A nanobody against a MerR family regulator

This site on a MerR family transcriptional regulator from Lactobacillales mixes greasy side chains with charged ones, spread over helices and an N-terminal loop. A binder has to cover the nonpolar surface without stranding the nearby glutamates and lysines away from water or a partner. All structures and outcomes here come from computational prediction, and none has been measured.

Target sequence: MIIDIALLKKMSVSIGEAANITGVPIRKLRYWEDKHIIQSVDEGLNKTRKFDYYEIKKIILIKELLDEGYTLEKAAEKVAIRIKNLQEAFDKMEQSQKEEPSSD

Starting nanobody: QVQLVESGGGSVQAGGSLRLSCAASGVTSRIFAMGWFRQAPGKQREFVAAILWFNGRTYYADSVKGRFTITRDNAKNTMYLQMDSLKPEDTAVYYCNAVNLGASADEFGYWGQGTQVTVSS

Backbone model:
Amino acid sequence: MIIDIALLKKMSVSIGEAANITGVPIRKLRYWEDKHIIQSVDEGLNKTRKFDYYEIKKIILIKELLDEGYTLEKAAEKVAIRIKNLQEAFDKMEQSQKEEPSSD
Amino acid sequence: QVQLVESGGGSVQAGGSLRLSCAASGVTSRIFAMGWFRQAPGKQREFVAAILWFNGRTYYADSVKGRFTITRDNAKNTMYLQMDSLKPEDTAVYYCNAVNLGASADEFGYWGQGTQVTVSS
Repeated sequence: MIIDIALLKKMSVSIGEAANITGVPIRKLRYWEDKHIIQSVDEGLNKTRKFDYYEIKKIILIKELLDEGYTLEKAAEKVAIRIKNLQEAFDKMEQSQKEEPSSD
Repeated sequence: QVQLVESGGGSVQAGGSLRLSCAASGVTSRIFAMGWFRQAPGKQREFVAAILWFNGRTYYADSVKGRFTITRDNAKNTMYLQMDSLKPEDTAVYYCNAVNLGASADEFGYWGQGTQVTVSS
């Protein structure tokens, strides 16, 4: 049993908080965002850039693959598939639909 | 790995108060958020409240807003739920949950064993 998926999307942090949590410098996070590897949403009246749980998890996984020697492009590709599969599995559990295996 | 232990449940009359605690131990440096869920007999488990561990931002189900307060003590790795103005419909087993930022997809989240809260008329 997992925390509400919609709530996880509301649980967001600033780019500075994301950098502190993940250990990835803000400059690199901005670069990854420019390359559409991660994405933020504007939140609140100040249009503050925020990152939800899924994006933070993505950042951590990418950093670990980079530490193992993968290129950024390859790491981002692998992690995007993992995060998509995770999100699809949560959607199926939340809807209580009969399970169909997600393709990668 | 993270272990979660709830305490503070019990019986109280309507209008009363209880305070639940959830202590986290193990590899707690990767906790993203903690929260409370509850399940009454014959019902689905439902969200009650959550707190982002890094910055303390809180979230509440509409049914408990203004009556329940979630807090944290980072030094003790403990989350609290102050429940005031309790109603019979608050009767349930309350579960602590932690959402983790572990390296693998399988290291997503952890649940406690639950603590019973009973509110009588």

Numbering runs sequentially along each chain and follows no antibody scheme. Residues belong to the nanobody unless identified as the target's. Each design is built on and compared with the current lead, initially the starting nanobody.

The first design combines F54I in CDR2 with F108I in CDR3 and is computed to be favorable, becoming the current lead. I54 keeps the ring's contacts with target E17 and I21 but leaves N20. I108 stays against target F90 while trading target I2 for Y53. Branched aliphatic chains appear acceptable at both sites, though their contributions are not separated here.

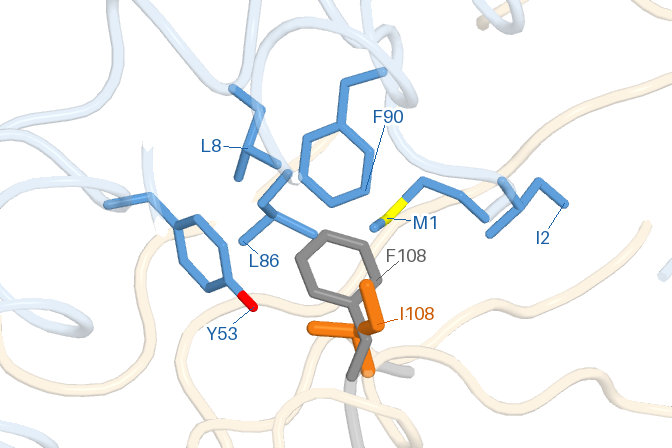
F108I, with the old side chain gray, the new one orange, and target residues including I2, Y53 and F90 blue. Throughout, dashed lines are the polar contacts of just the one model drawn; the text follows the consensus of the predictions, so the two can differ.

F32W in CDR1 with G102L in CDR3 comes out about level and is not kept. The indole retains target M11 and Y53 and also reaches target V13, D52 and I56, while L102 loses glycine's backbone hydrogen bond to target K57. The effects may cancel, or both may be small.

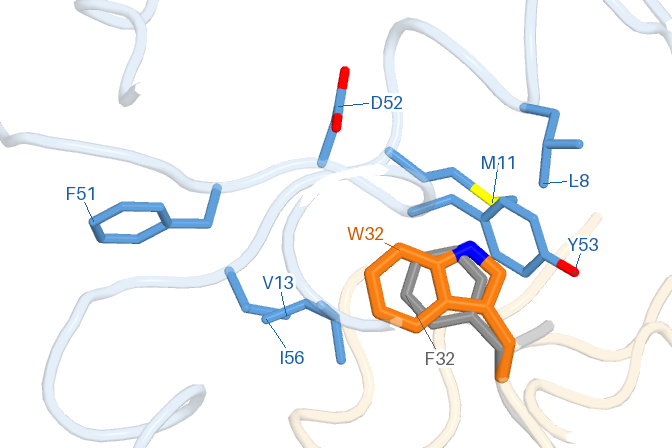
F32W among target M11, V13, D52, Y53 and I56.

A33S in CDR1, with N100S and G109S in CDR3, comes out ahead in the prediction, and all three carry forward. Position 33 still rests on target M11, and position 100 keeps its backbone hydrogen bond to target Y53. S109 meets target I3 where glycine had no lasting partner, a plausible but unisolated source of the gain.

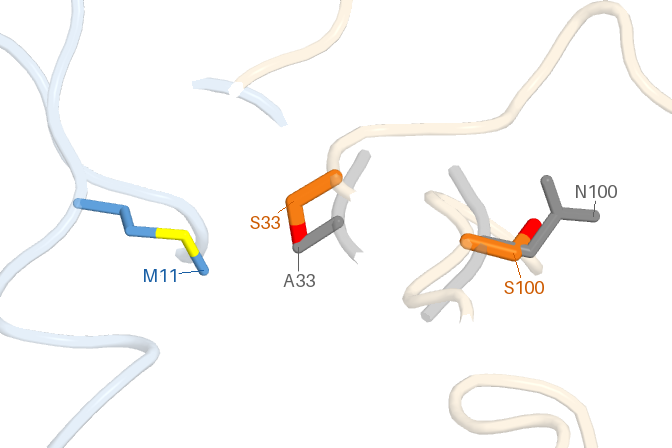
A33S and N100S, shown with target M11.

Pairing N55S in CDR2 with G102L is computed to be unfavorable. Asparagine lies against target E17 and hydrogen-bonds to it, whereas the shorter serine hardly reaches it. L102 preserves the backbone bond to target K57 this time, so the loss at position 55 seems the likelier cause.

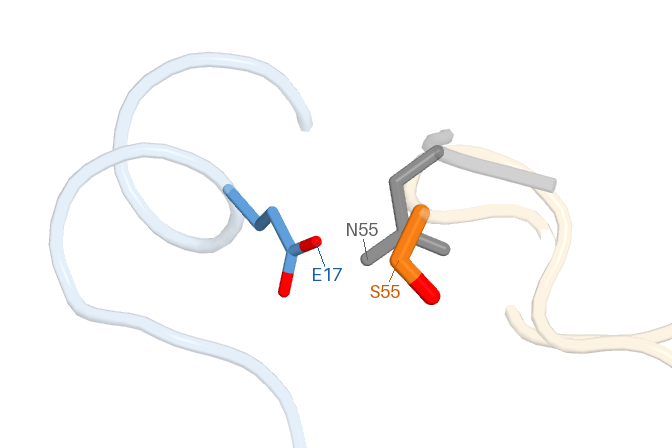
N55S beside target E17.

On its own, Y59L in CDR2 comes out behind in the prediction. Tyrosine covers target M11, but leucine meets target K10 instead, and S109 slips from target I3. The broad ring probably makes a better partner for methionine's flexible, polarizable side chain.

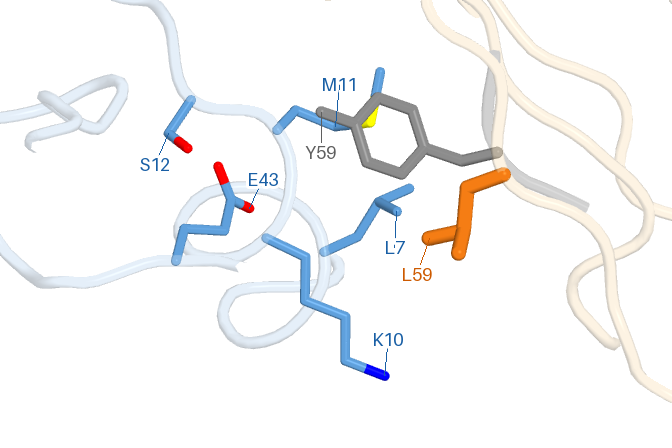
Y59L near target L7, K10 and M11.

The combination of S33P and the CDR3 mutation L101I is computed to be unfavorable. Proline still touches target M11, and isoleucine still meets target Y53, I56 and I60. However, the backbone hydrogen bond from position 101 to target K57 gives way to simple packing. Both new residues restrict the backbone, so either could be responsible.

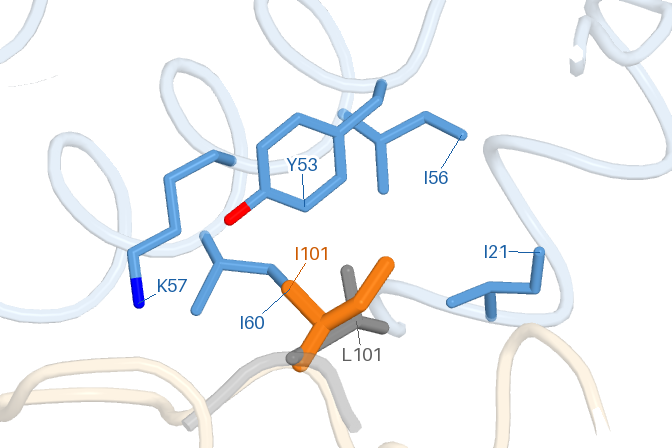
L101I with target Y53, I56, K57 and I60.

Restoring phenylalanine with I108F is computed to be roughly neutral, and the current lead keeps I108. Isoleucine touches target I3, L86 and F90, while the ring touches target L8, Y53 and F90. Either hydrophobe seems to serve, which suggests that F54I mattered more in the first design, although the background has since changed.

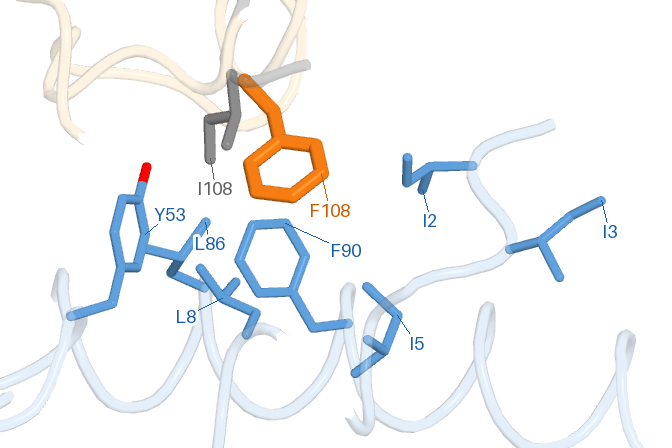
I108F amid target I3, L8, Y53, L86 and F90.

F32L comes out behind in the prediction. Phenylalanine spans target M11 and Y53, but leucine holds only the tyrosine, and S109 again parts from target I3. As at position 59, replacing a ring with leucine uncovers part of target M11, which may explain the cost.

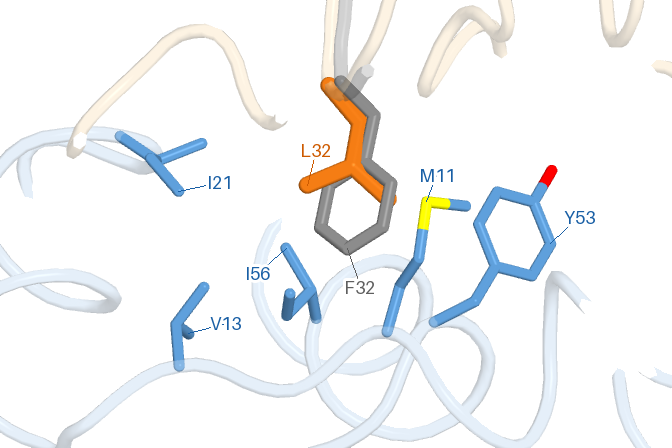
F32L next to target M11 and Y53.

A design carrying S33G with the CDR2 mutations A50T and I54V is computed to be unfavorable. T50 keeps alanine's contact with target L7, and V54 keeps isoleucine's with target E17 and I21. Glycine, lacking a side chain, all but loses target M11. That again points toward the methionine, though the other mutations may share the blame.

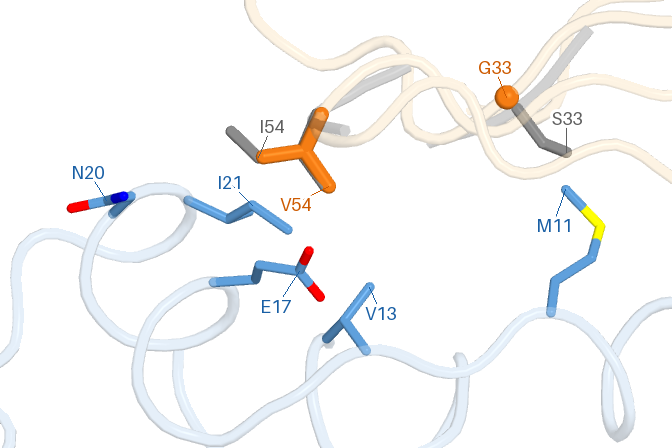
I54V and S33G with target M11, E17 and I21.

With L101F and G102L, the nanobody comes out behind in the prediction. The ring retains target Y53, I56 and I60 and adds I21, and both backbone bonds to target K57 survive. Elsewhere, A50, I108 and S109 lose target L7, L86 and I3, respectively. Extra bulk in this loop may shift how the whole nanobody sits.

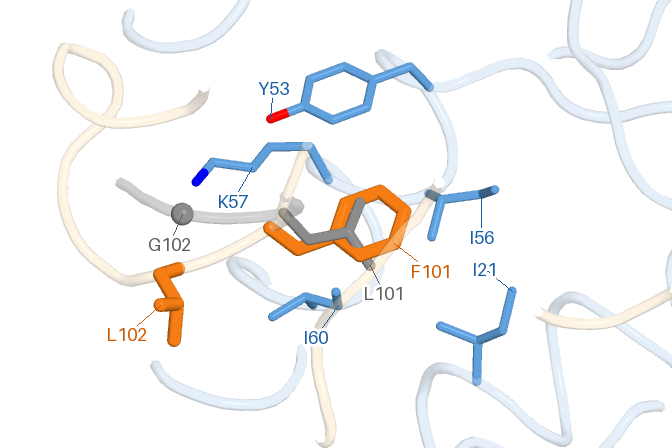
L101F and G102L alongside target I21, Y53, I56, K57 and I60.

N55V alone is computed to be favorable and joins the current lead. Valine gives up the hydrogen bond to target E17 but lies against both that residue and target I21. Meanwhile I54 leaves target E17, and R57 moves its salt bridge there from target E43. Valine plausibly adds nonpolar cover that serine could not, while arginine satisfies the carboxylate.

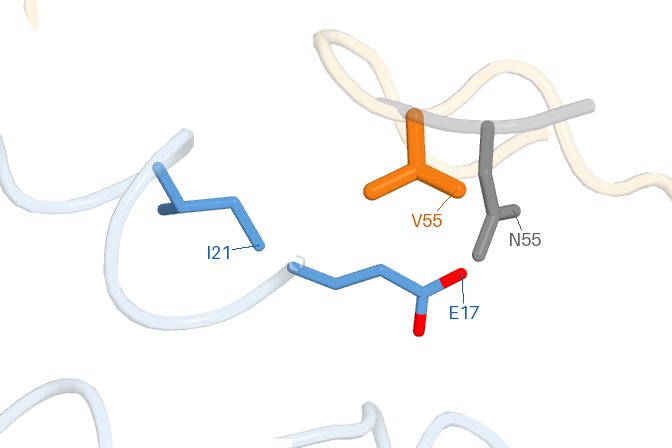
N55V beside target E17 and I21.

Together, V99I and A103G in CDR3 come out ahead in the prediction, and both are kept. I99 stays on target Y53 and exchanges target L8 for I3. Alanine only grazes target K57, L61 and E64, whereas G103 forms a backbone hydrogen bond to that lysine, perhaps through glycine's greater conformational freedom. Either mutation could supply the gain.

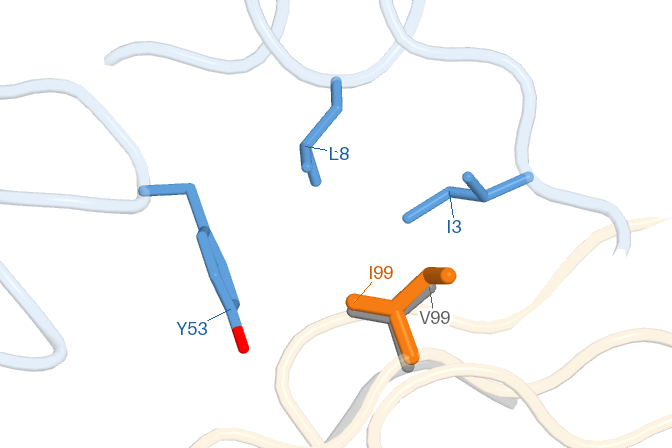
V99I among target I3, L8 and Y53.

A50P plus I99M is computed to be unfavorable. Proline settles against target L7 and M11, which alanine now only brushes, but methionine abandons target I3 and Y53 for L8. Valine and isoleucine at position 99 both reach that tyrosine, so its loss may matter, as may putting proline in a strand.

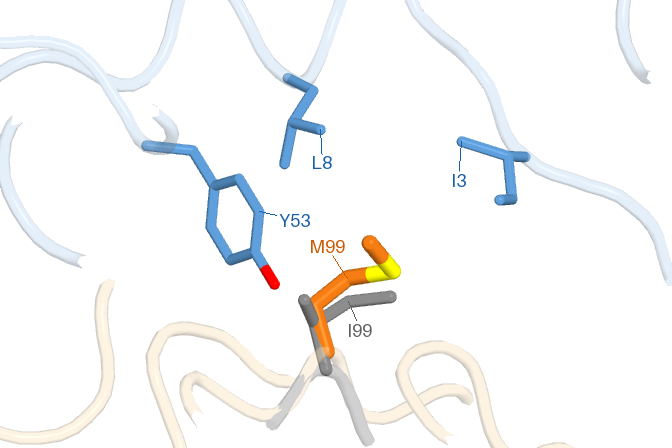
I99M with target I3, L8 and Y53.

Combining L52V in CDR2 with L101G puts the design behind in the prediction. Valine maintains leucine's contact with target M11. G101 keeps the backbone bond to target K57 but loses all packing against target Y53, I56, K57 and I60. Leaving this largely nonpolar helix face uncovered is the likely penalty.

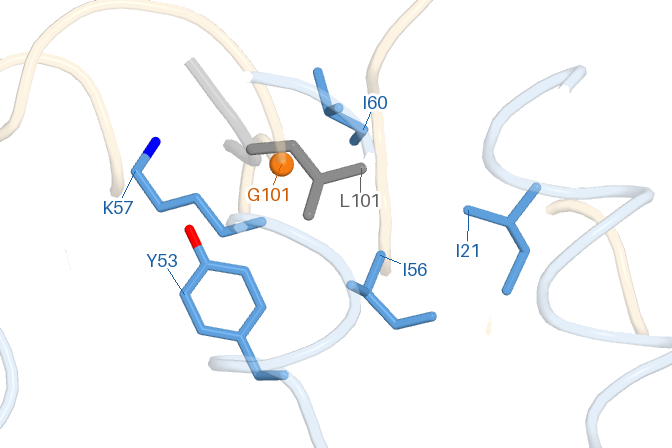
L101G opposite target Y53, I56, K57 and I60.

The set S33G, L101V and S109T comes out far behind in the prediction. G33 scarcely reaches target M11. V101 holds target Y53, I56 and I60 but loses both packing and hydrogen bonding to target K57. T109 keeps target I3 while losing target M1 and the bond to the backbone of target I2. Losses at separate parts of the site may add up.

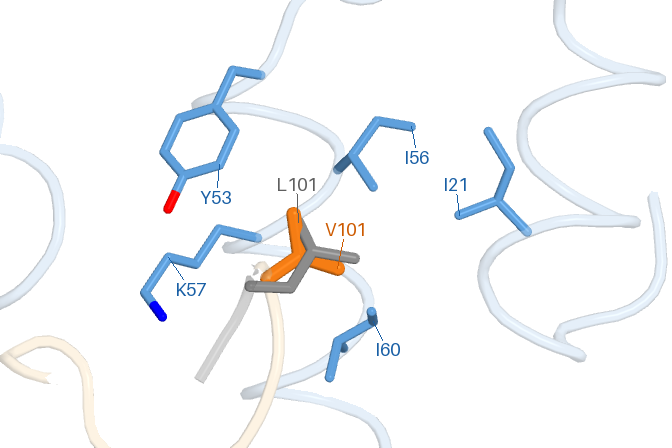
L101V near target Y53, I56, K57 and I60.

G102N leaves the prediction essentially unchanged, so glycine stays. Asparagine only skims target K57, and glycine's backbone hydrogen bond disappears. That bond seems dispensable, possibly because L101 and G103 also engage the lysine.

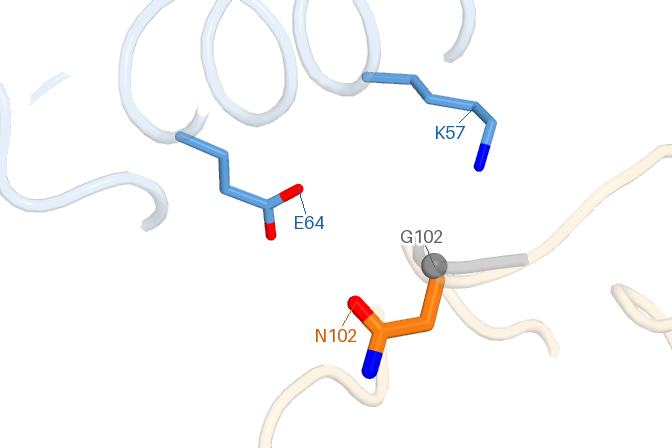
G102N with target K57 and E64.

Returning to the starting residues with I54F and S109G is computed to be unfavorable. F54 loses target I21 and finds no stable replacement. G109 largely releases target M1 and I3 and loses the hydrogen bond to the backbone of target I2. This agrees with the earlier gains involving these positions, without showing which matters more.

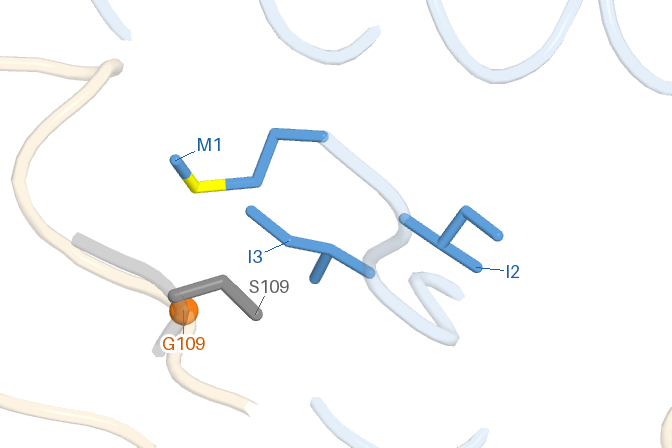
S109G beside target M1, I2 and I3.

The best design overall is the one that introduces V99I and A103G, and it also carries A33S, F54I, N55V, N100S, F108I and G109S. It comes out far ahead of the starting nanobody in the prediction, with a confidently modelled interface.

Final sequence: QVQLVESGGGSVQAGGSLRLSCAASGVTSRIFSMGWFRQAPGKQREFVAAILWIVGRTYYADSVKGRFTITRDNAKNTMYLQMDSLKPEDTAVYYCNAISLGGSADEISYWGQGTQVTVSS

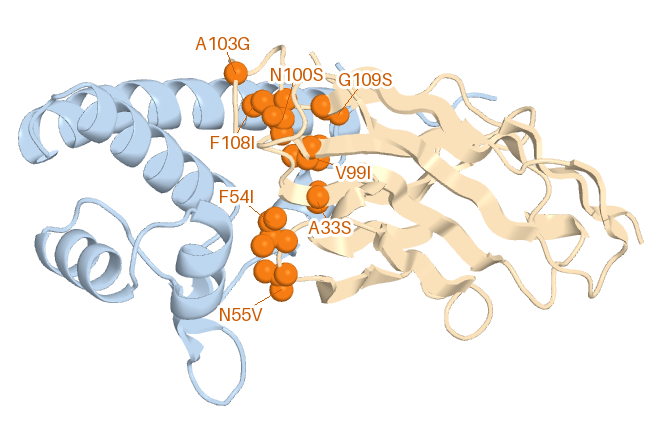
The final complex, with the target pale blue, the nanobody pale orange and side chains that differ from the start as orange spheres.

The predictions favor nonpolar cover of the appropriate shape, edged with polar contacts. Around target M11, they favor aromatic rings at positions 32 and 59, accompanied by S33 and L52. At target I21 and E17, they favor branched aliphatic residues at 54 and 55, with R57 pairing with the glutamate. In CDR3, the preferred arrangement puts I99 against target I3 and Y53, L101 across the helix from target Y53 to I60, and the G103 backbone within reach of target K57. A small hydroxyl side chain, S109, meets the target's N-terminus. Position 108 accepts isoleucine or phenylalanine, and 102 accepts glycine or asparagine.

The clearest thing to avoid is leucine at 32 or 59, each computed to be unfavorable alone. Evidence from combined mutations also argues, less firmly, against replacing L101 or S109, and against glycine or proline at 33, serine at 55 and methionine at 99. Larger side chains that reach more of the target do not necessarily improve predicted binding.